# Editing a nanobody against a Dreissena polymorpha CARD protein

The target is a caspase recruitment domain-containing protein from Dreissena polymorpha.

Target sequence: MILDVKDEFDSRYGKKYIAIMADTIKPLIVPSKVTCYLRSTRVISEEEVQLINNAEMMQGIEKAVDTLLDKMQQRHVYWYSHFVEALRHADMTEAVELLDIPELHTGIMLYNV

Starting nanobody, numbered sequentially along the chain: QVQLVESGGGLVQAEGSLRLSCLVSGDVGKILLLGWYRQAPGKQREFVARIFSNGLIFYADSVRGRFTISKDNSKKTLYLQMGSLQPEDTAVYYCRLLSKTGYWGQGTQVTVSS

This is the structural model for those sequences.
């Protein structure tokens, strides 16, 4: 397999998509419900879980989500698909609907025309 | 209360066209997504097209290039222009609205005959 288009989505296009969608999805995400799954799949570290939890306690849920979105992109090539799986596992079906886009399954980047 | 009412379905010959409409009524709050899904007999409901509040538009691979989603905010109406229709497009088409909660329309039947 010379090129896996899904892997390129997760490593490159997922970051761009999350940046575009961050403000839209923040109200739908409960960080504490997804950090356990993301740690178990090594998308984030235990130290990053504590950073996210501290942000929630000190600065509120919106800042905790910002921290989560920033940290989960840094470590794992499959971070985007694992994030969608974490949301699905936590029953955040509305957030999944916004993030489970065709490009995740095909890897073709969609332009807003 | 929120209601989604689809219209524009019907029987059409292969290679034909239809335009579906979905009228949104009620106090929906901030809309995050408007979209079309379809369900053929004996199959699971599947994504067709959706438009996000930020203007991004997504299509299923099976309809890309043949279908066009659009909306008219002043009329509170979502549209699906369907061209080059094939028998495989036969299904009940559902309007989807997502805010903090999700809403479905009752569906409109599209039947494409050869």
């Amino acid at each position: 397999m010379i090129l896996d288009v899904k892997d390129e989505f997760d490593s490159r296009y997922g970051k761009k998509y999350i940046a575009i969608m961050a403000d839209t999805i923040k109200p739908l995400i409960v960080p504490s419900k997804v950090t356990c799954y993301l740690r178990s799949t090594r998308v984030i570290s235990e130290e990053e879980v504590q950073l996210i939890n501290n942000a929630e306690m000190m600065q509120g849920i919106e800042k905790a989500v910002d921290t989560l979105l920033d940290k989960m992109q840094q470590r794992h090539v499959y971070w985007y698909s694992h994030f969608v799986e974490a949301l699905r596992h936590a029953d955040m079906t509305e957030a999944v609907e916004l993030l489970d886009i065709p490009e995740l399954h095909t890897g073709i980047m969609l332009y807003n025309v | 209360q929120v209601q989604l009412v689809e219209s524009g379905g019907g029987l059409v010959q292969a290679e034909g066209s239809l335009r579906l409409s979905c009228l949104v009524s009620g106090d929906v709050g901030k809309i995050l997504l408007l979209g079309w899904y379809r369900q053929a007999p004996g199959k699971q409901r599947e994504f067709v097209a959706r438009i996000f509040s930020n203007g991004l538009i997504f299509y299923a691979d099976s309809v890309r290039g043949r279908f066009t989603i659009s909306k008219d905010n002043s009329k509170k109406t979502l549209y699906l222009q369907m061209g080059s229709l094939q028998p495989e497009d036969t299904a009940v088409y559902y309007c989807r609205l997502l805010s903090k909660t999700g809403y479905w329309g009752q569906g409109t039947q599209v039947t494409v005959s050869s």

All structures here were modeled, so every effect on binding is a prediction rather than a measurement.

Design 1. The binder's arginine 50 in CDR2 was changed to methionine, and glycine 102 in CDR3 to serine. Arg50 had hydrogen bonded to the backbone of target Glu97, while Gly102 only grazed target Glu94. The pair appeared to leave predicted affinity far lower, and the starting design remained the parent. No reliable binding pose emerged. Methionine cannot replace arginine's hydrogen bond, a plausible cause, although the serine may have contributed.

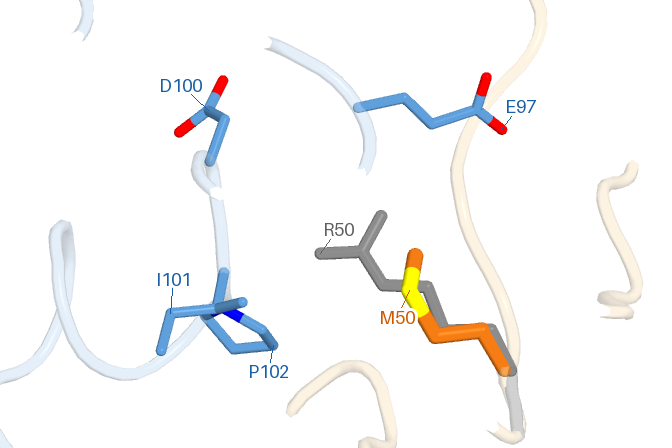
Arginine 50 to methionine, overlaid on the parent's pose near target Glu97 and Asp100, with the old side chain gray, the new one orange and target residues blue. In every panel, a dashed line is a polar contact in that particular model; the discussion ignores those that don't recur across predictions.

Design 2. Two CDR2 edits came together: phenylalanine 52 to valine and asparagine 54 to phenylalanine. Phe52 had rested against target Met21 and Leu98, and Asn54 had brushed target Ile20 and Met21. In the modeled complex, the variant bound more favorably and became the parent. Val52 kept the old contacts, Phe54 settled onto target Ile20, and binder Ser53 now reached target Met21. Covering this greasy patch with a nonpolar ring may have helped, but neither edit can take the credit alone.

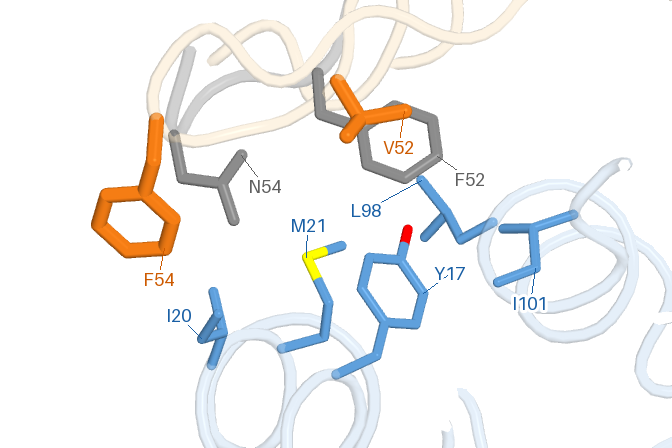
Phenylalanine 52 to valine and asparagine 54 to phenylalanine, with target Ile20, Met21 and Leu98.

Design 3. Leucine 32 in CDR1 went to asparagine, and leucine 98 in CDR3 to phenylalanine. The former had touched target Thr24, the latter target Glu94 and Leu98. The change seemed to hurt predicted binding and was dropped. The binder shifted, bringing Asn32 to target Ile20 and Phe98 to target Met21 and Leu98. Binder Arg50 gained a hydrogen bond to target Tyr17, but Leu33 traded target Glu97 and Leu98 for Ile20 and Met21, and Val52 lost Met21. The new arrangement apparently fitted less well.

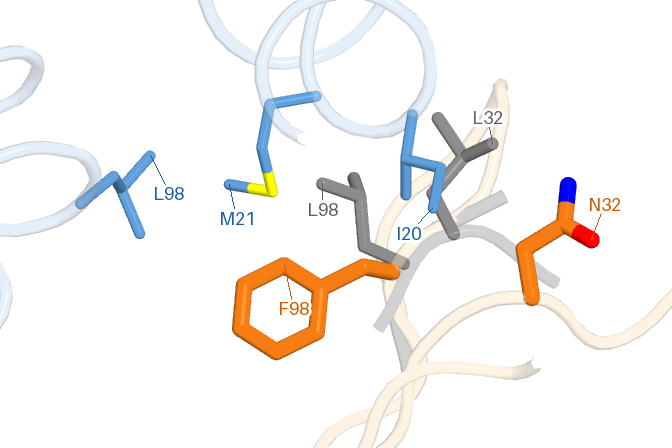
Leucine 32 to asparagine and leucine 98 to phenylalanine, with the parent overlaid on the new pose near target Ile20, Met21 and Leu98.

Design 4. Leucine 56 in CDR2, which lay against target Tyr17 and Ile20, went to phenylalanine, and the binder's leucine 98 went to aspartate. Predicted affinity came out far lower, so the parent stayed. The model found no convincing pose. Aspartate would put a negative charge beside target Glu94 and remove nonpolar contact with target Leu98, though this pair alone could not assign blame.

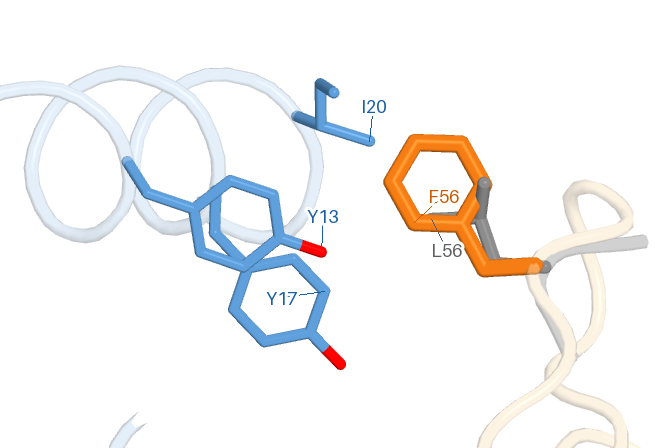
Leucine 56 to phenylalanine, overlaid on the parent's pose near target Tyr13, Tyr17 and Ile20.

Design 5. The binder's valine 52 and leucine 98 each went to isoleucine. Both had touched target Leu98, with Val52 also on Met21. The modeled variant bound far less favorably than the parent and was discarded. It had no dependable pose, and the contacts did not explain why such conservative edits cost so much.

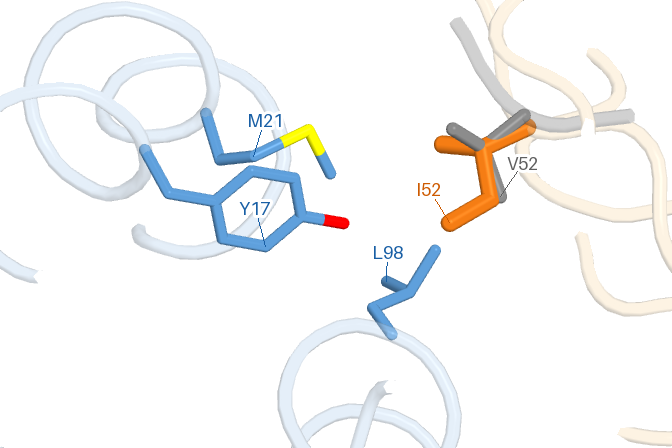
Valine 52 to isoleucine, with target Tyr17, Met21 and Leu98.

Design 6. Leucine 56 to phenylalanine was tried alone, at its site against target Tyr17 and Ile20. The edit seemed to help predicted binding, and this became the parent. Phe56 kept those neighbors and added target Met21. Binder Phe54 also reached Met21, and framework Arg64 met target Glu103. The broader ring probably covered the hydrophobic helix face more fully. This result also pointed to the aspartate as the problem in design 4.

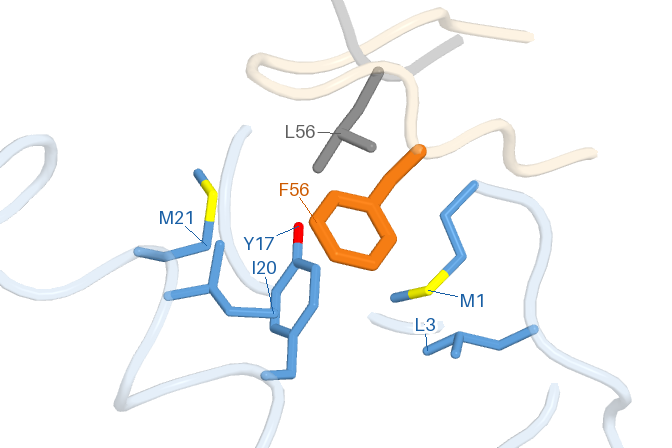
Leucine 56 to phenylalanine, with target Tyr17, Ile20 and Met21.

Design 7. The binder's phenylalanine 54, now lying across target Ile20 and Met21, went to leucine. This appeared to lower predicted affinity, so Phe54 stayed. Leu54 only skimmed target Ile20, while binder Val52 lost target Leu98 and Ser53 lost target Met21. Being nonpolar was evidently not enough, and the site probably needed a ring's reach.

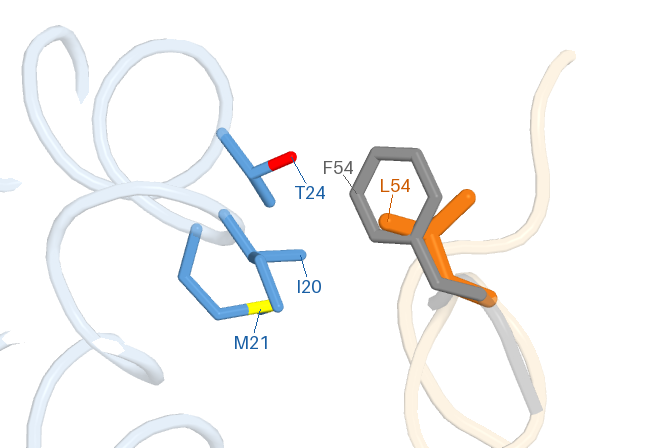
Phenylalanine 54 to leucine, with target Ile20, Met21 and Thr24.

Design 8. Serine 53 in CDR2 went to isoleucine, and lysine 100 in CDR3 to arginine. Ser53 had touched target Met21, whereas Lys100 had no lasting contact. In the modeled complex, the variant bound more favorably, and both edits passed into the new parent. Ile53 stayed on Met21, Arg100 remained unengaged, and binder Val52 lost target Leu98. Isoleucine is a natural partner for methionine and the likelier contributor, but it was not tested alone.

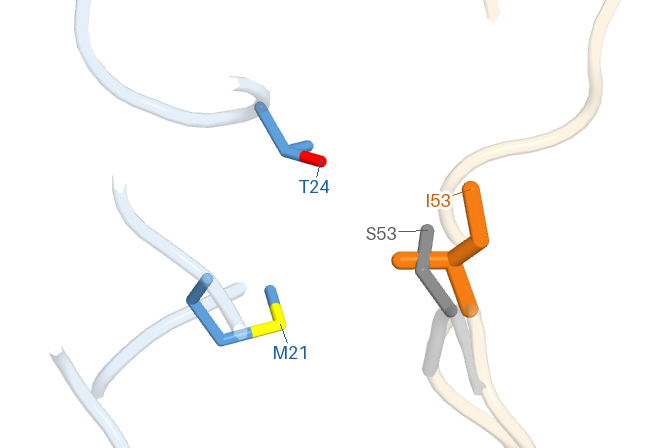
Serine 53 to isoleucine, with target Met21 and Thr24.

Design 9. Tyrosine 59 in CDR2, in faint contact with target Pro102, went to phenylalanine. The edit seemed to do little to predicted binding and was not kept. Phe59 just grazed target Pro102 and Glu103, suggesting that the hydroxyl had mattered little at this edge.

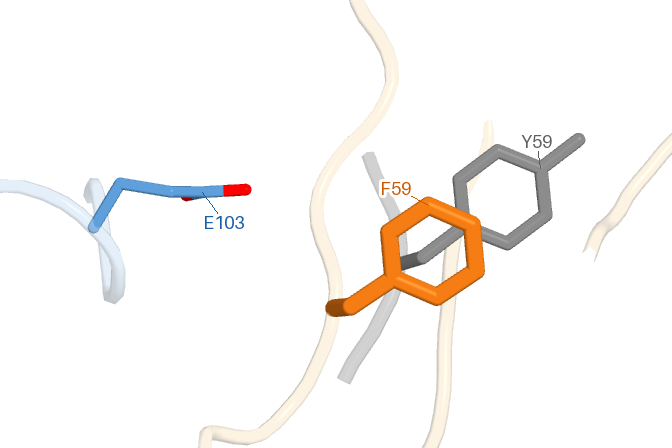
Tyrosine 59 to phenylalanine, with target Glu103.

Design 10. The binder's arginine 50 went to valine. In this parent it hydrogen bonded to the backbone of target Glu97 and Asp100. Predicted affinity fell sharply, and the edit was rejected. No trustworthy pose remained. Like methionine in design 1, valine has no side-chain donor for backbone carbonyls, which suggested that Arg50 anchored the complex.

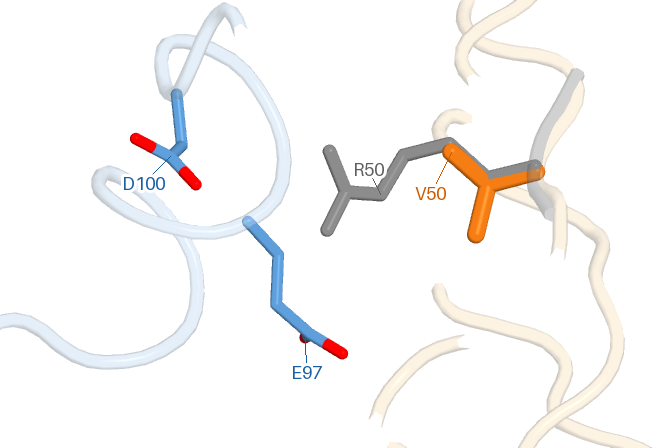
Arginine 50 to valine, overlaid on the parent's pose near target Glu97 and Asp100.

Design 11. The binder's leucine 32, nestled against target Thr24 and Leu98, went to glutamine. The modeled variant bound less favorably, leaving the parent in place. Gln32 held on to Thr24 but lost target Leu98, probably because a polar amide suited that nonpolar neighbor poorly.

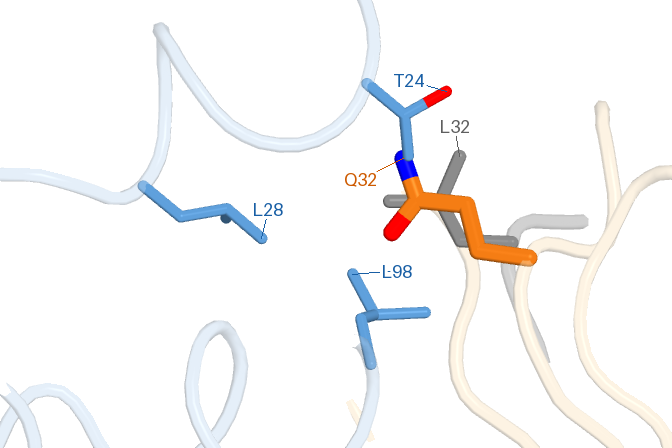
Leucine 32 to glutamine, with target Thr24, Leu28 and Leu98.

Design 12. Arginine 96 in CDR3, which formed a salt bridge with target Glu97, went to tyrosine. The edit seemed to hurt predicted binding badly and was dropped. Tyr96 still lay against Glu97 and hydrogen bonded to it, so the loss of positive charge was the likely cost.

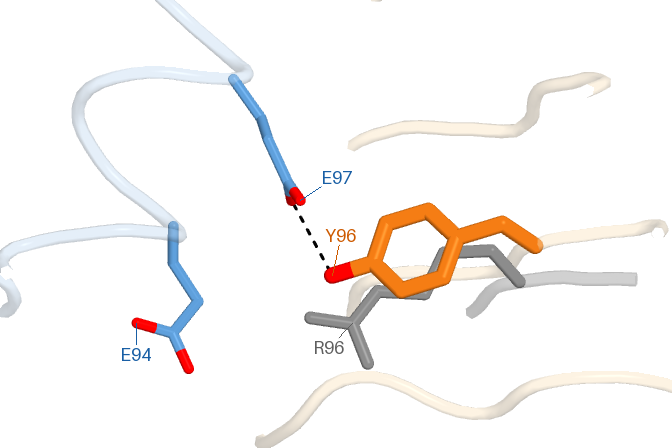
Arginine 96 to tyrosine, with target Glu94 and Glu97.

Design 13. The binder's phenylalanine 54 went to tyrosine, and its leucine 98 to methionine. Phe54 had covered target Ile20 and Met21, and the leucine had touched target Glu94 and Leu98. Predicted affinity stayed about where it was, as did the parent. Both replacements kept those contacts, and Met98 added target Glu97. Preserving a ring at one site and a nonpolar chain at the other was probably sufficient.

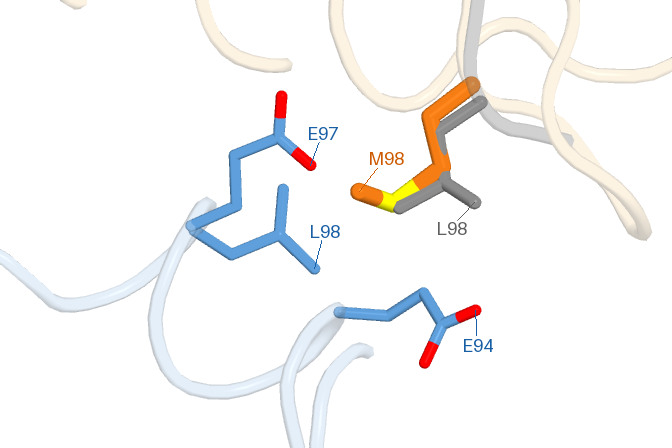
Leucine 98 to methionine, with target Glu94, Glu97 and Leu98.

Design 14. The binder's leucine 32 went to isoleucine, and its leucine 98 to phenylalanine. Both had touched target Leu98, along with Thr24 and Glu94 respectively. The modeled variant bound less favorably and was set aside. Ile32 kept its contacts, Phe98 exchanged target Leu98 for Leu28, and binder Tyr37 gained packing against target Glu97. The ring may have fitted awkwardly, but either edit could have been responsible.

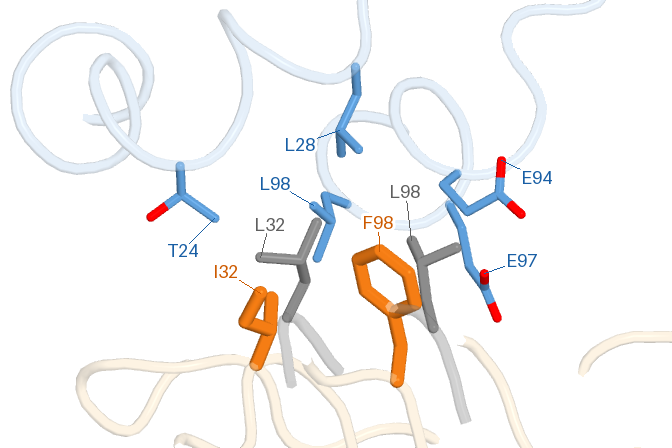
Leucine 32 to isoleucine and leucine 98 to phenylalanine, with target Thr24, Leu28, Glu94 and Leu98.

Design 15. The binder's tyrosine 59, at the fringe by target Pro102, went to aspartate, and its leucine 98, on target Glu94 and Leu98, went to tyrosine. The pair seemed to hurt predicted binding severely, and neither edit was kept. The model could not settle on a pose. A negative charge near this acidic surface, a bulky ring at 98, or both could have been the cause.

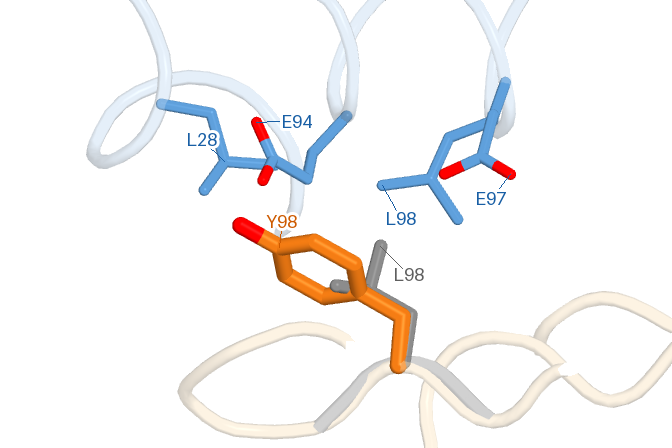
Leucine 98 to tyrosine, overlaid on the parent's pose near target Leu28, Glu94, Glu97 and Leu98.

Design 16. Leucine 32 to isoleucine was tried alone, against target Thr24 and Leu98. It appeared to lower predicted affinity, so the parent stood. The contacts were unchanged and offered no explanation, though leucine's shape may simply have fitted better. This edit could therefore account for at least part of the loss in design 14.

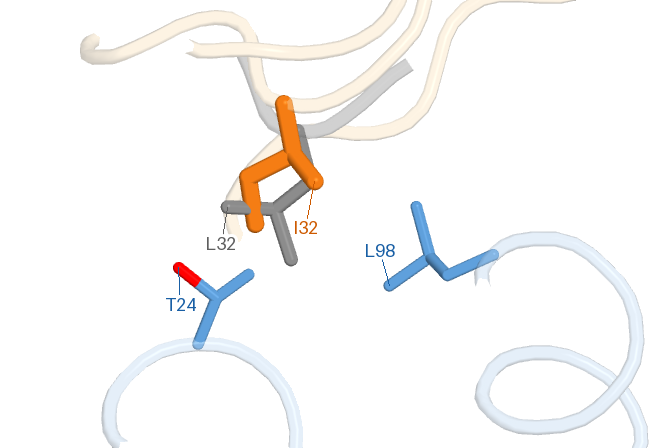
Leucine 32 to isoleucine, with target Thr24 and Leu98.

Design 17. The binder's leucine 98, on target Glu94 and Leu98, went to isoleucine alone. The modeled variant bound about as favorably as the parent and was not adopted. Ile98 swapped target Leu98 for Glu97, and binder Arg96 gained a salt bridge to target Glu94, perhaps offsetting the lost packing. This cast suspicion on Ile52 in design 5, although that design had a different parent.

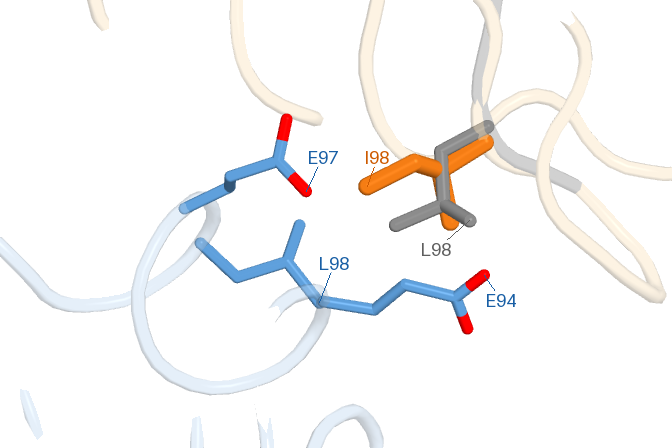
Leucine 98 to isoleucine, with target Glu94, Glu97 and Leu98.

Design 8 was the best overall, carrying Val52, Ile53, Phe54, Phe56 and Arg100. It was predicted to bind far better than the start, with moderate confidence in its modeled interface.

Final sequence: QVQLVESGGGLVQAEGSLRLSCLVSGDVGKILLLGWYRQAPGKQREFVARIVIFGFIFYADSVRGRFTISKDNSKKTLYLQMGSLQPEDTAVYYCRLLSRTGYWGQGTQVTVSS

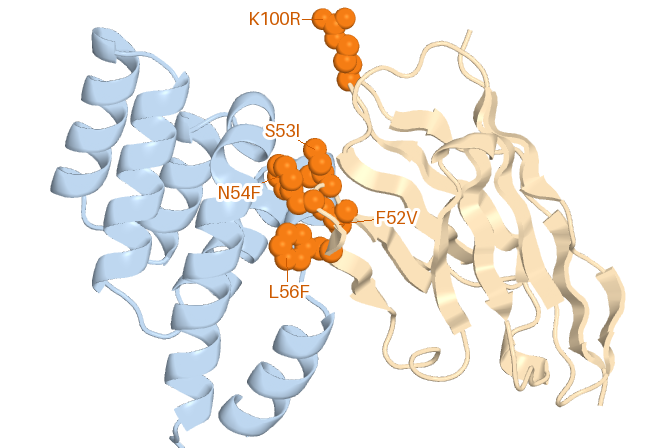
The final complex, with the target pale blue, the binder pale orange and the side chains that differ from the start as orange spheres.

The predictions favored broad nonpolar cover for the target's Tyr17, Ile20 and Met21. The binder supplied this with rings at 54 and 56, alongside Val52, Ile53 and Phe58. Against target Thr24 and Leu98, they preferred leucine at binder position 32, while binder position 98 tolerated leucine, isoleucine or methionine.

At the target's acidic stretch, they favored Arg96 pairing with Glu97 and Arg50 bonding to the backbone of Glu97 and Asp100. Binder Leu33, Tyr37, Phe47 and Arg64 also made contact but went untested. The models argued against removing the arginine at 50 or 96, shrinking the ring at 54, or placing a negative charge at binder position 98. Rings at 98 and isoleucine at 52 also looked risky, though they were only tried alongside other edits.